The binder covers a largely hydrophobic surface on an ester cyclase from Chroococcaceae, where a strand, two helices and a methionine-bearing loop lie beside the target's C-terminal tail. The binder itself is a helical miniprotein of 69 residues. All structures and effects on binding described here are computed, not measured.

Target sequence: MSLEQNKSIVLQAYEAFDRGDIETGKALIASDITGCVMGSYTLKGADAFFEYALKMRDAFPDGRHTFEDAIAEDDKVVTRGMFSGTHLAEIMGVPPTGKQVTFSVVHIDRVVNGQVVEHWGQADVMALMQQLGIVNSPALRAS

Starting binder: SVDLSGLTLEEIFEELHKAFFMDSDKFPAIAKALSDETVDQLVEEYGGLSEEYLAMFLAAQHIREEARQ

Modelled complex:
């Protein structure tokens, strides 16, 4: 597939996620997809990725990805931008706060035969926690 | 209530890590079961490896502090 086709597949996957279109998302994600979310937590299989995505949708029902860059090379697409939303349900042990959040995200998605087969996501989790009012100090290790 | 007795530091980290990202309704109970010493050990061993890990430990400590009133 062309670089532009791969980029389109990935952007459509994020748009389907943002509008809560699970069926479109399932068509764009390989059943045996692997990878990680937020830089550190490994997921295997499309069901795990959708479970994670649904938790994010519950916590941020108006959540939206706004990408500043989408770059394709070989079979990979890099997306860079922001995630924003209103915190309306429990996430990461934090009860709903009603606060608006905006934090940077970067993803690498590998596309094979029109489907995402690998996903690596990095997010600014510290900025998220600060915006939710959980963290006011940058470190517990100041000694 | 969660019983962490008998777990290694690594096993406690793995339980906390999974809860934080995938089972977050269980995260407060795990956080409340941590001692101050265990939180210090987690930060010392893992906190410098990833900002995501440090954010997780700070969230756990916030929950523990709220529970102490």
């Amino acid at each position: 597939m062309s670089l532009e086709q791969n980029k389109s597949i990935v952007l459509q996957a994020y748009e389907a996620f943002d509008r809560g279109d699970i069926e479109t998302g399932k068509a764009l994600i390989a059943s045996d997809i692997t990878g990680c979310v937020m830089g550190s937590y490994t997921l295997k299989g499309a069901d795990a990725f959708f479970e994670y995505a649904l938790k994010m949708r519950d916590a941020f029902p108006d959540g939206r990805h706004t990408f500043e860059d989408a770059i394709a090379e070989d079979d990979k697409v890099v997306t860079r931008g922001m995630f924003s939303g209103t915190h309306l349900a429990e996430i990461m042990g934090v009860p709903p706060t009603g606060k608006q959040v905006t934090f940077s995200v970067v993803h690498i998605d590998r596309v094979v035969n029109g489907q995402v087969v690998e996903h690596w996501g990095q997010a600014d989790v510290m900025a998220l926690m600060q915006q939710l009012g959980i963290v006011n100090s940058p470190a517990l290790r100041a000694s | 209530s969660v019983d962490l007795s008998g777990l290694t530091l690594e096993e406690i980290f793995e339980e906390l890590h999974k809860a934080f990202f995938m089972d977050s309704d269980k995260f407060p109970a795990i956080a409340k079961a941590l001692s101050d010493e265990t939180v210090d050990q987690l930060v010392e061993e893992y906190g410098g490896l990833s900002e995501e890990y440090l954010a997780m430990f700070l969230a756990a400590q916030h929950i523990r502090e709220e529970a102490r009133q």

In the starting design, binder helix 1 lies against target Y41 and M92, helix 2 meets the target loop from E90 to G93, and helix 4 covers target V125, M126 and part of the tail. Each variant is made from the current lead, initially this design, and compared with it.

F20N/D25Q is predicted to destabilize the complex. Binder F20 rests on target M92 and V125, while binder D25 only grazes target E90. The variant cannot be placed reliably, but a small polar amide is probably a poor substitute for a ring among these nonpolar side chains.

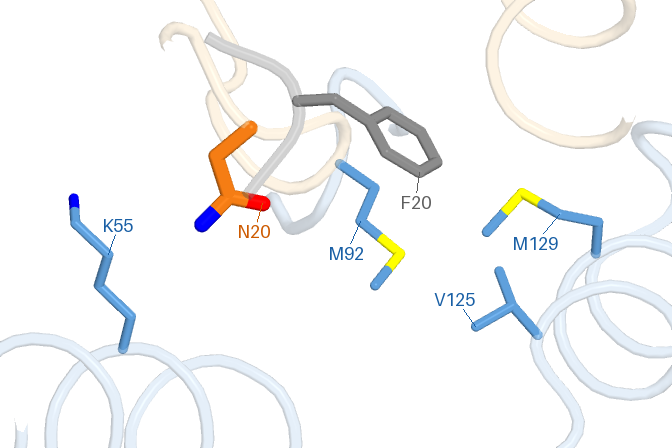
F20N laid onto the earlier design's pose, with the old side chain gray, the new one orange, and target K55, M92, V125 and M129 blue. Each close-up shows one of several predicted models, with close polar atoms joined by dashes; the description keeps to bonds found in a majority of the models.

With F20L/E51Q, predicted affinity decreases, and the binding geometry is uncertain. Binder E51 hardly reaches target M126, so suspicion falls on binder position 20, where leucine preserves hydrophobicity but may cover target M92 and V125 less fully.

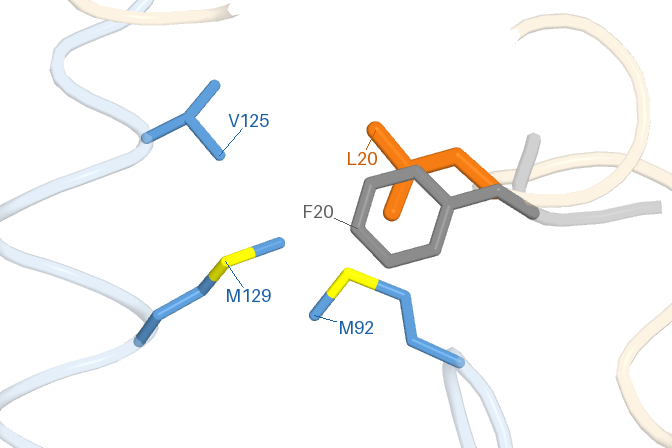
F20L beside target M92, V125 and M129.

E52F/I63M is expected to reduce affinity. In helix 4, binder E52 hydrogen-bonds to target Q122 and touches M38 and V125, whereas binder I63 merely brushes target G93. No dependable model emerges, but phenylalanine cannot supply that hydrogen bond.

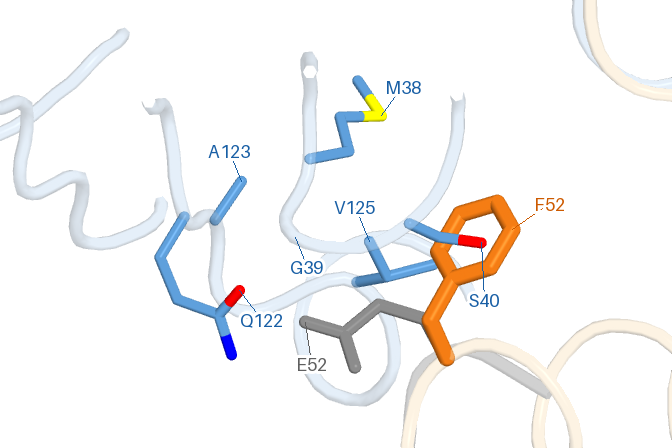
E52F near target M38, S40, Q122 and V125.

L54A/A59F is predicted to be severely damaging. Binder L54 leans on target M126, and binder A59 lightly touches target M129 and I134. Alanine may give up useful packing while phenylalanine crowds helix 4, though the variant has no trustworthy structure to confirm either effect.

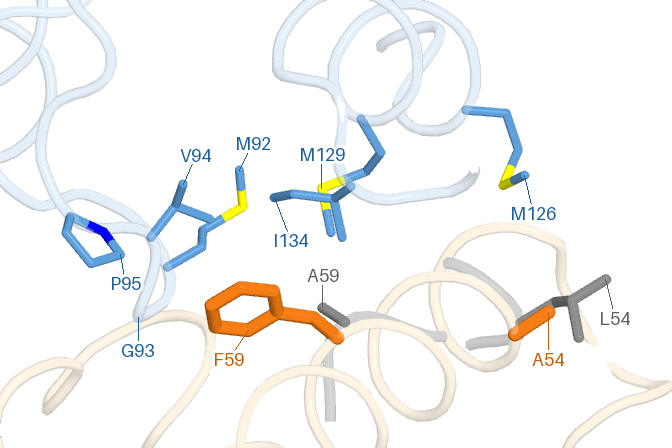
L54A and A59F with target M92, M126, M129 and I134.

Predicted affinity decreases for S24K/V39Y, whose placement is unresolved. Binder S24 hydrogen-bonds to target E90 and the M92 backbone, while binder V39, in helix 3, has no lasting contact. Lysine may be too long to reproduce serine's close bonds.

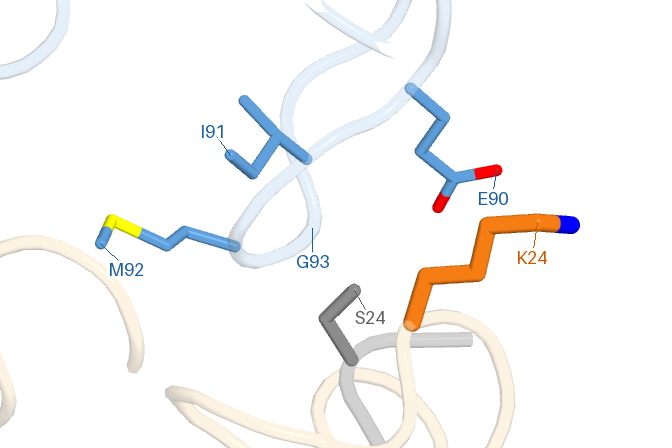
S24K against target E90, I91, M92 and G93.

P28R is predicted to stabilize the complex greatly and becomes the current lead. The helix 2 proline touches only target G93. Arginine keeps that contact, hydrogen-bonds to the G93 backbone and reaches target P95, while binder S24 trades its bond to target E90 for one to the G93 backbone. A long hydrogen-bond donor seems to suit this loop, and removing proline may also steady the helix.

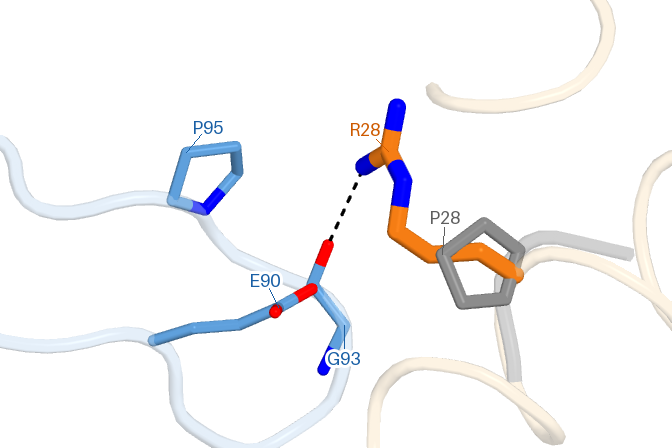
P28R with target E90, G93 and P95.

F21I/V39F is expected to enhance affinity, and both edits are carried forward. Binder I21 keeps the ring's contacts with target M38 and Y41 but exchanges M92 for Y52. Binder F39 reaches target L140, as does binder F57. Either a closer fit of the branched side chain or added burial of the tail could account for the gain.

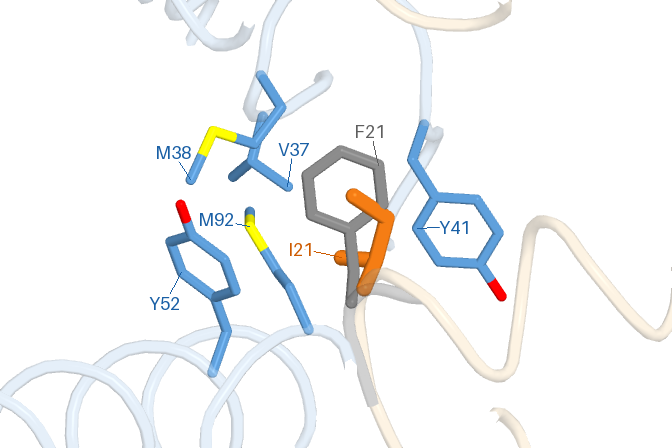
F21I among target M38, Y41, Y52 and M92.

F20Y/S24H is predicted to destabilize the complex strongly. Binder Y20 retains target M92 and M129 but loses V125. In the current lead, binder S24 bonds to target E90 and the G93 backbone and touches I91; histidine simply rests against E90. Helix 4 also loses contacts with target M126, so the cost may be spread across the interface.

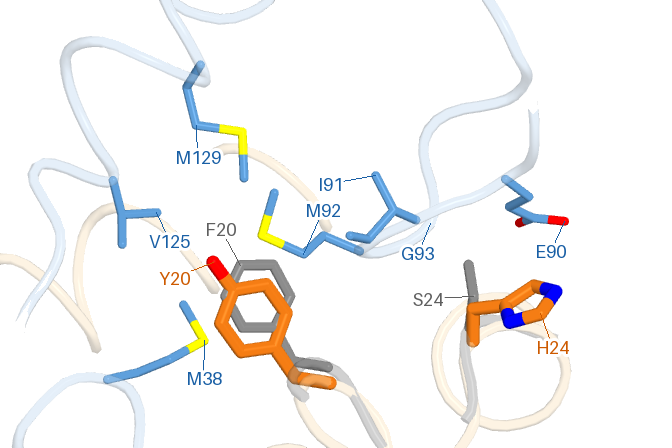
F20Y and S24H with target E90, M92, G93, V125 and M129.

F39V/E52G is predicted to be tolerated, with no clear gain, and the current lead stays. Valine withdraws from target L140, and glycine gives up the bond to target Q122. Neither contact appears essential here, although a new one between binder L58 and target V135 may compensate.

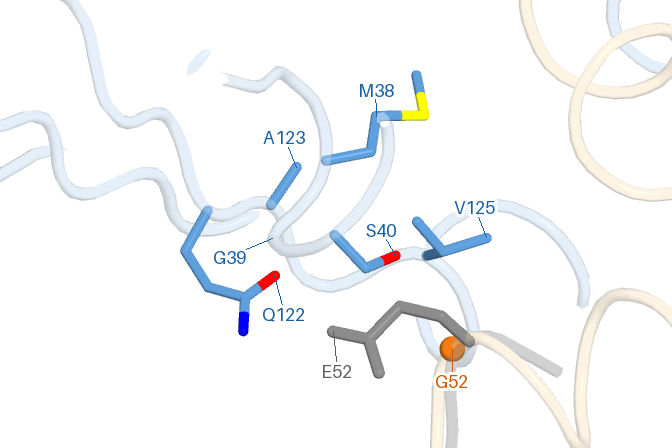
E52G near target M38, S40, Q122 and V125.

H17L leaves predicted affinity about the same and is not adopted. In helix 1, leucine loses histidine's hydrogen bond to target S40 but still lies against Y41, suggesting that this bond contributes little overall.

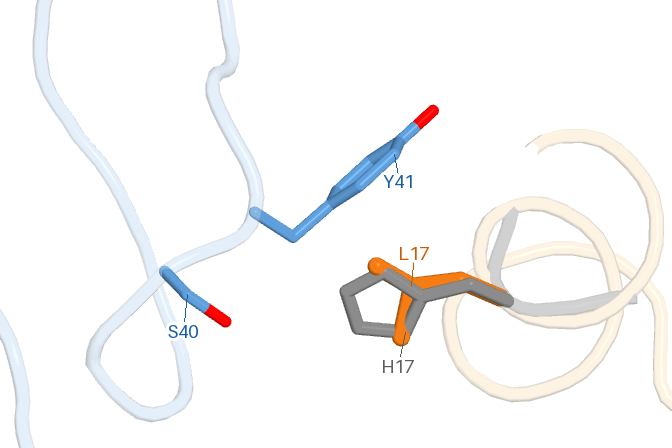
H17L beside target S40 and Y41.

F20W/A59V is predicted to be advantageous and becomes the current lead. Binder W20 keeps target M92, V125 and M129 and adds a hydrogen bond to the M92 backbone, which a phenyl ring cannot offer. Binder V59 settles onto target M129 and I134, which alanine scarcely reached. Both edits plausibly fill space better, but their contributions cannot be separated.

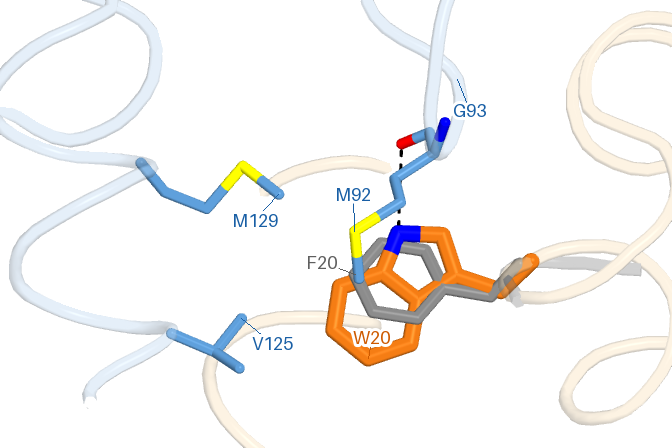
F20W with target M92, G93, V125 and M129.

L58F/H62N is expected to reduce affinity. Binder F58 keeps target M126, V135 and L140 but loses P138, and binder N62 replaces packing against target I134 with a bond to its backbone. Binder R28 also loses its packing against target G93 and P95. The new bond apparently fails to repay these losses.

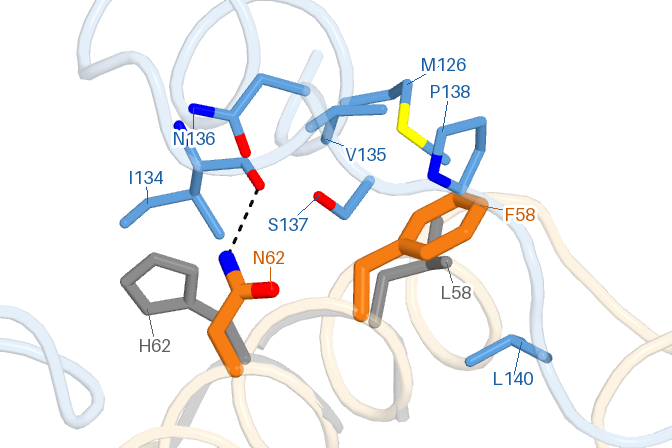
L58F and H62N along target M126, I134, V135, P138 and L140.

With S24K/V59W, predicted affinity decreases sharply, and no reliable arrangement is found. The edits remove the serine that bonds to target E90 and G93 and the valine that sits against target M129 and I134. Either replacement may be too bulky for its site.

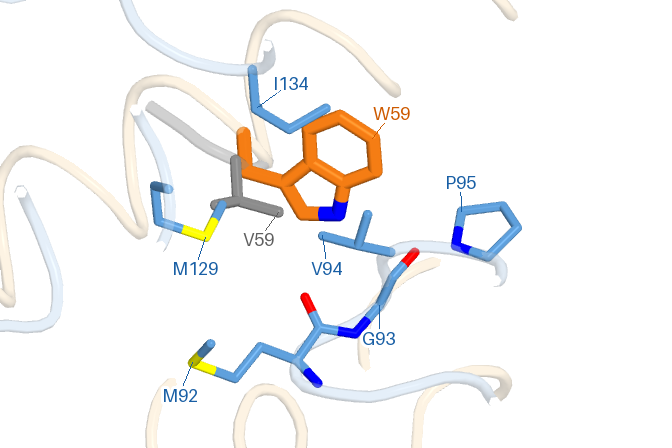
V59W near target M92, V94, M129 and I134.

S24R/V43S is predicted to be highly damaging. Arginine replaces the same loop-binding serine, and V43S removes a helix 3 hydrophobe that touches target L140. The new contacts are uncertain, leaving both crowding at the loop and lost tail packing as possible causes.

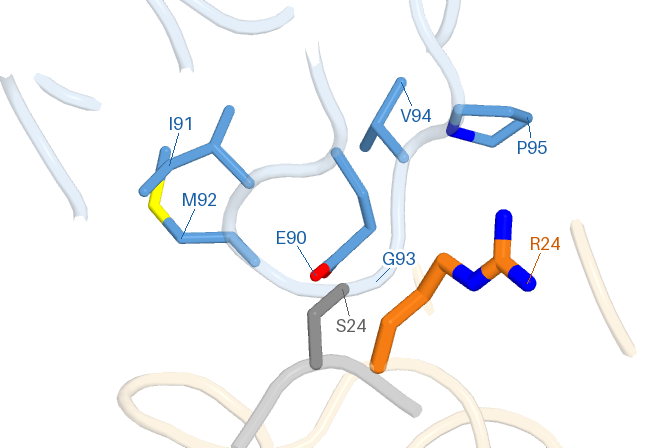
S24R against the target loop from E90 to P95.

W20L/I21Y is predicted to destabilize the complex markedly. Binder L20 still touches target M92 but loses its backbone bond, along with target V125 and M129. Binder Y21 keeps isoleucine's partners and adds target M92. The contacts point toward the missing tryptophan, although tyrosine may also fit poorly.

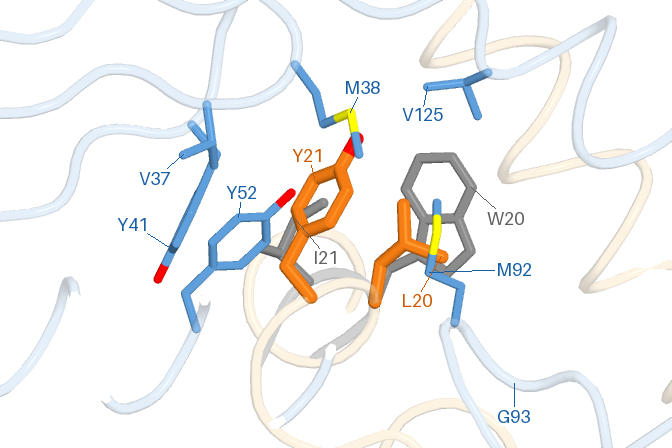
W20L and I21Y among target M38, Y41, Y52, M92 and V125.

Predicted affinity increases with D25K/E52D, and both edits are kept. Binder K25 makes little contact but removes a negative charge near target E90. Binder E52 had been touching target M38 and bonding to S40; the shorter aspartate nestles against target G39 and S40, bonding to Q122 and to both the side chain and backbone of S40. Relieved repulsion and a richer polar network may each help.

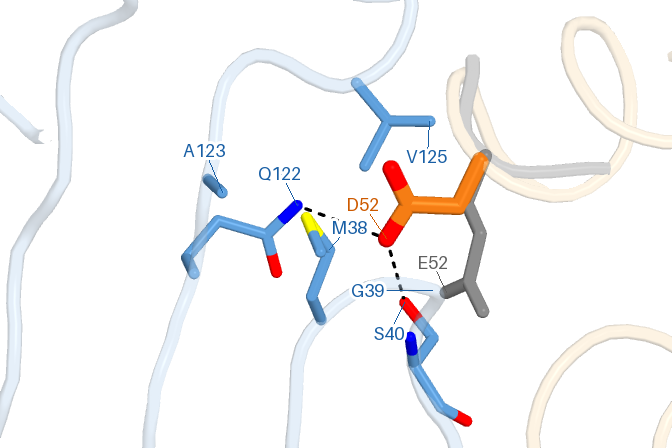
E52D with target M38, G39, S40 and Q122.

S24K alone is expected to reduce affinity greatly. The variant cannot be positioned with confidence, but this time the cost belongs to a single edit. Although lysine's charge complements target E90, the snug site beside target I91 and G93 seems to require a small hydrogen-bonding side chain.

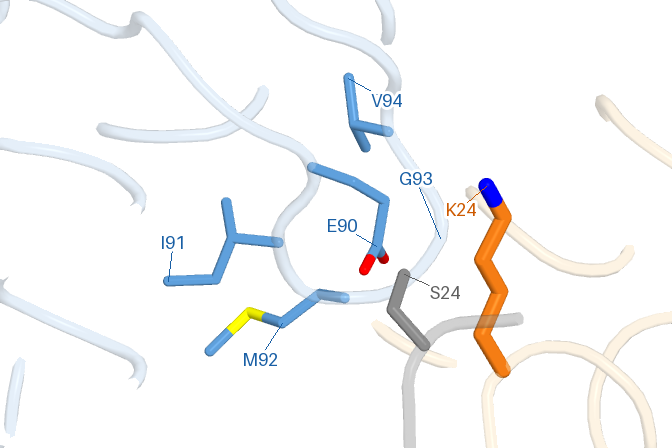
S24K against the target loop from E90 to V94.

W20F/Q61E is predicted to be damaging. Binder F20 retains target M92, V125 and M129 but loses G39 and the M92 backbone bond. Binder Q61 lies against target L140 and R141 and bonds to the R141 backbone, whereas glutamate holds no stable contact despite its opposite charge. Each edit removes a hydrogen-bond donor, which may explain the result.

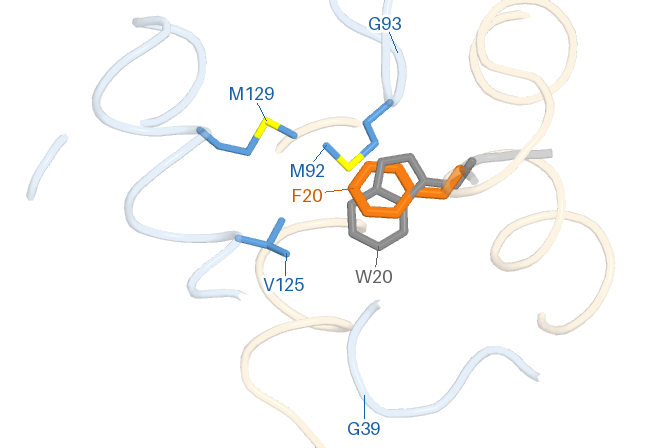
W20F beside target G39, M92, V125 and M129.

The best design overall carries F20W/F21I/D25K/P28R/V39F/E52D/A59V. Its interface is modelled with confidence, and its predicted affinity is far higher than that of the starting design.

Final binder: SVDLSGLTLEEIFEELHKAWIMDSKKFRAIAKALSDETFDQLVEEYGGLSEDYLAMFLVAQHIREEARQ

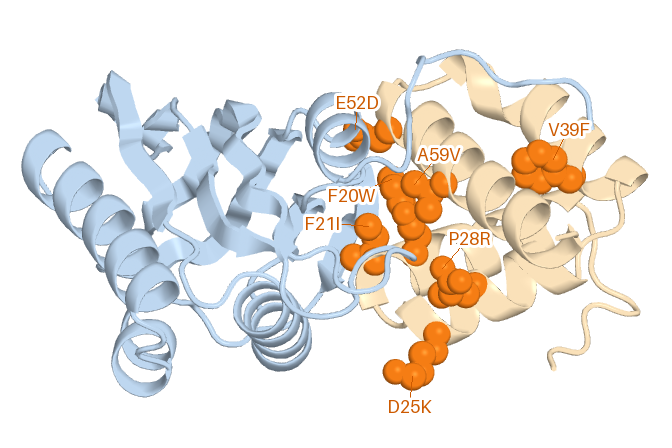
The final complex, with the target pale blue, the binder pale orange and the side chains that differ from the start as orange spheres.

Against this target, the predictions favor hydrophobic packing combined with hydrogen bonds to the target's backbone. The clearest preferences, each supported by a single edit, face the target's E90 to P95 loop: a long arginine at binder position 28 and a small serine at 24. Paired edits support tryptophan at binder position 20 over target M92, V125 and M129, branched hydrophobes at binder positions 21 and 59, lysine in place of an acid at 25, and aspartate at 52 facing target S40 and Q122. They also favor keeping binder V43, L54, L58 and Q61 along target M126 and the tail.

Binder position 17 appears more permissive. The changes to avoid, according to the predictions, are large side chains at binder position 24 and, less certainly, nonaromatic residues at 20 and bulky rings at 52 or 59.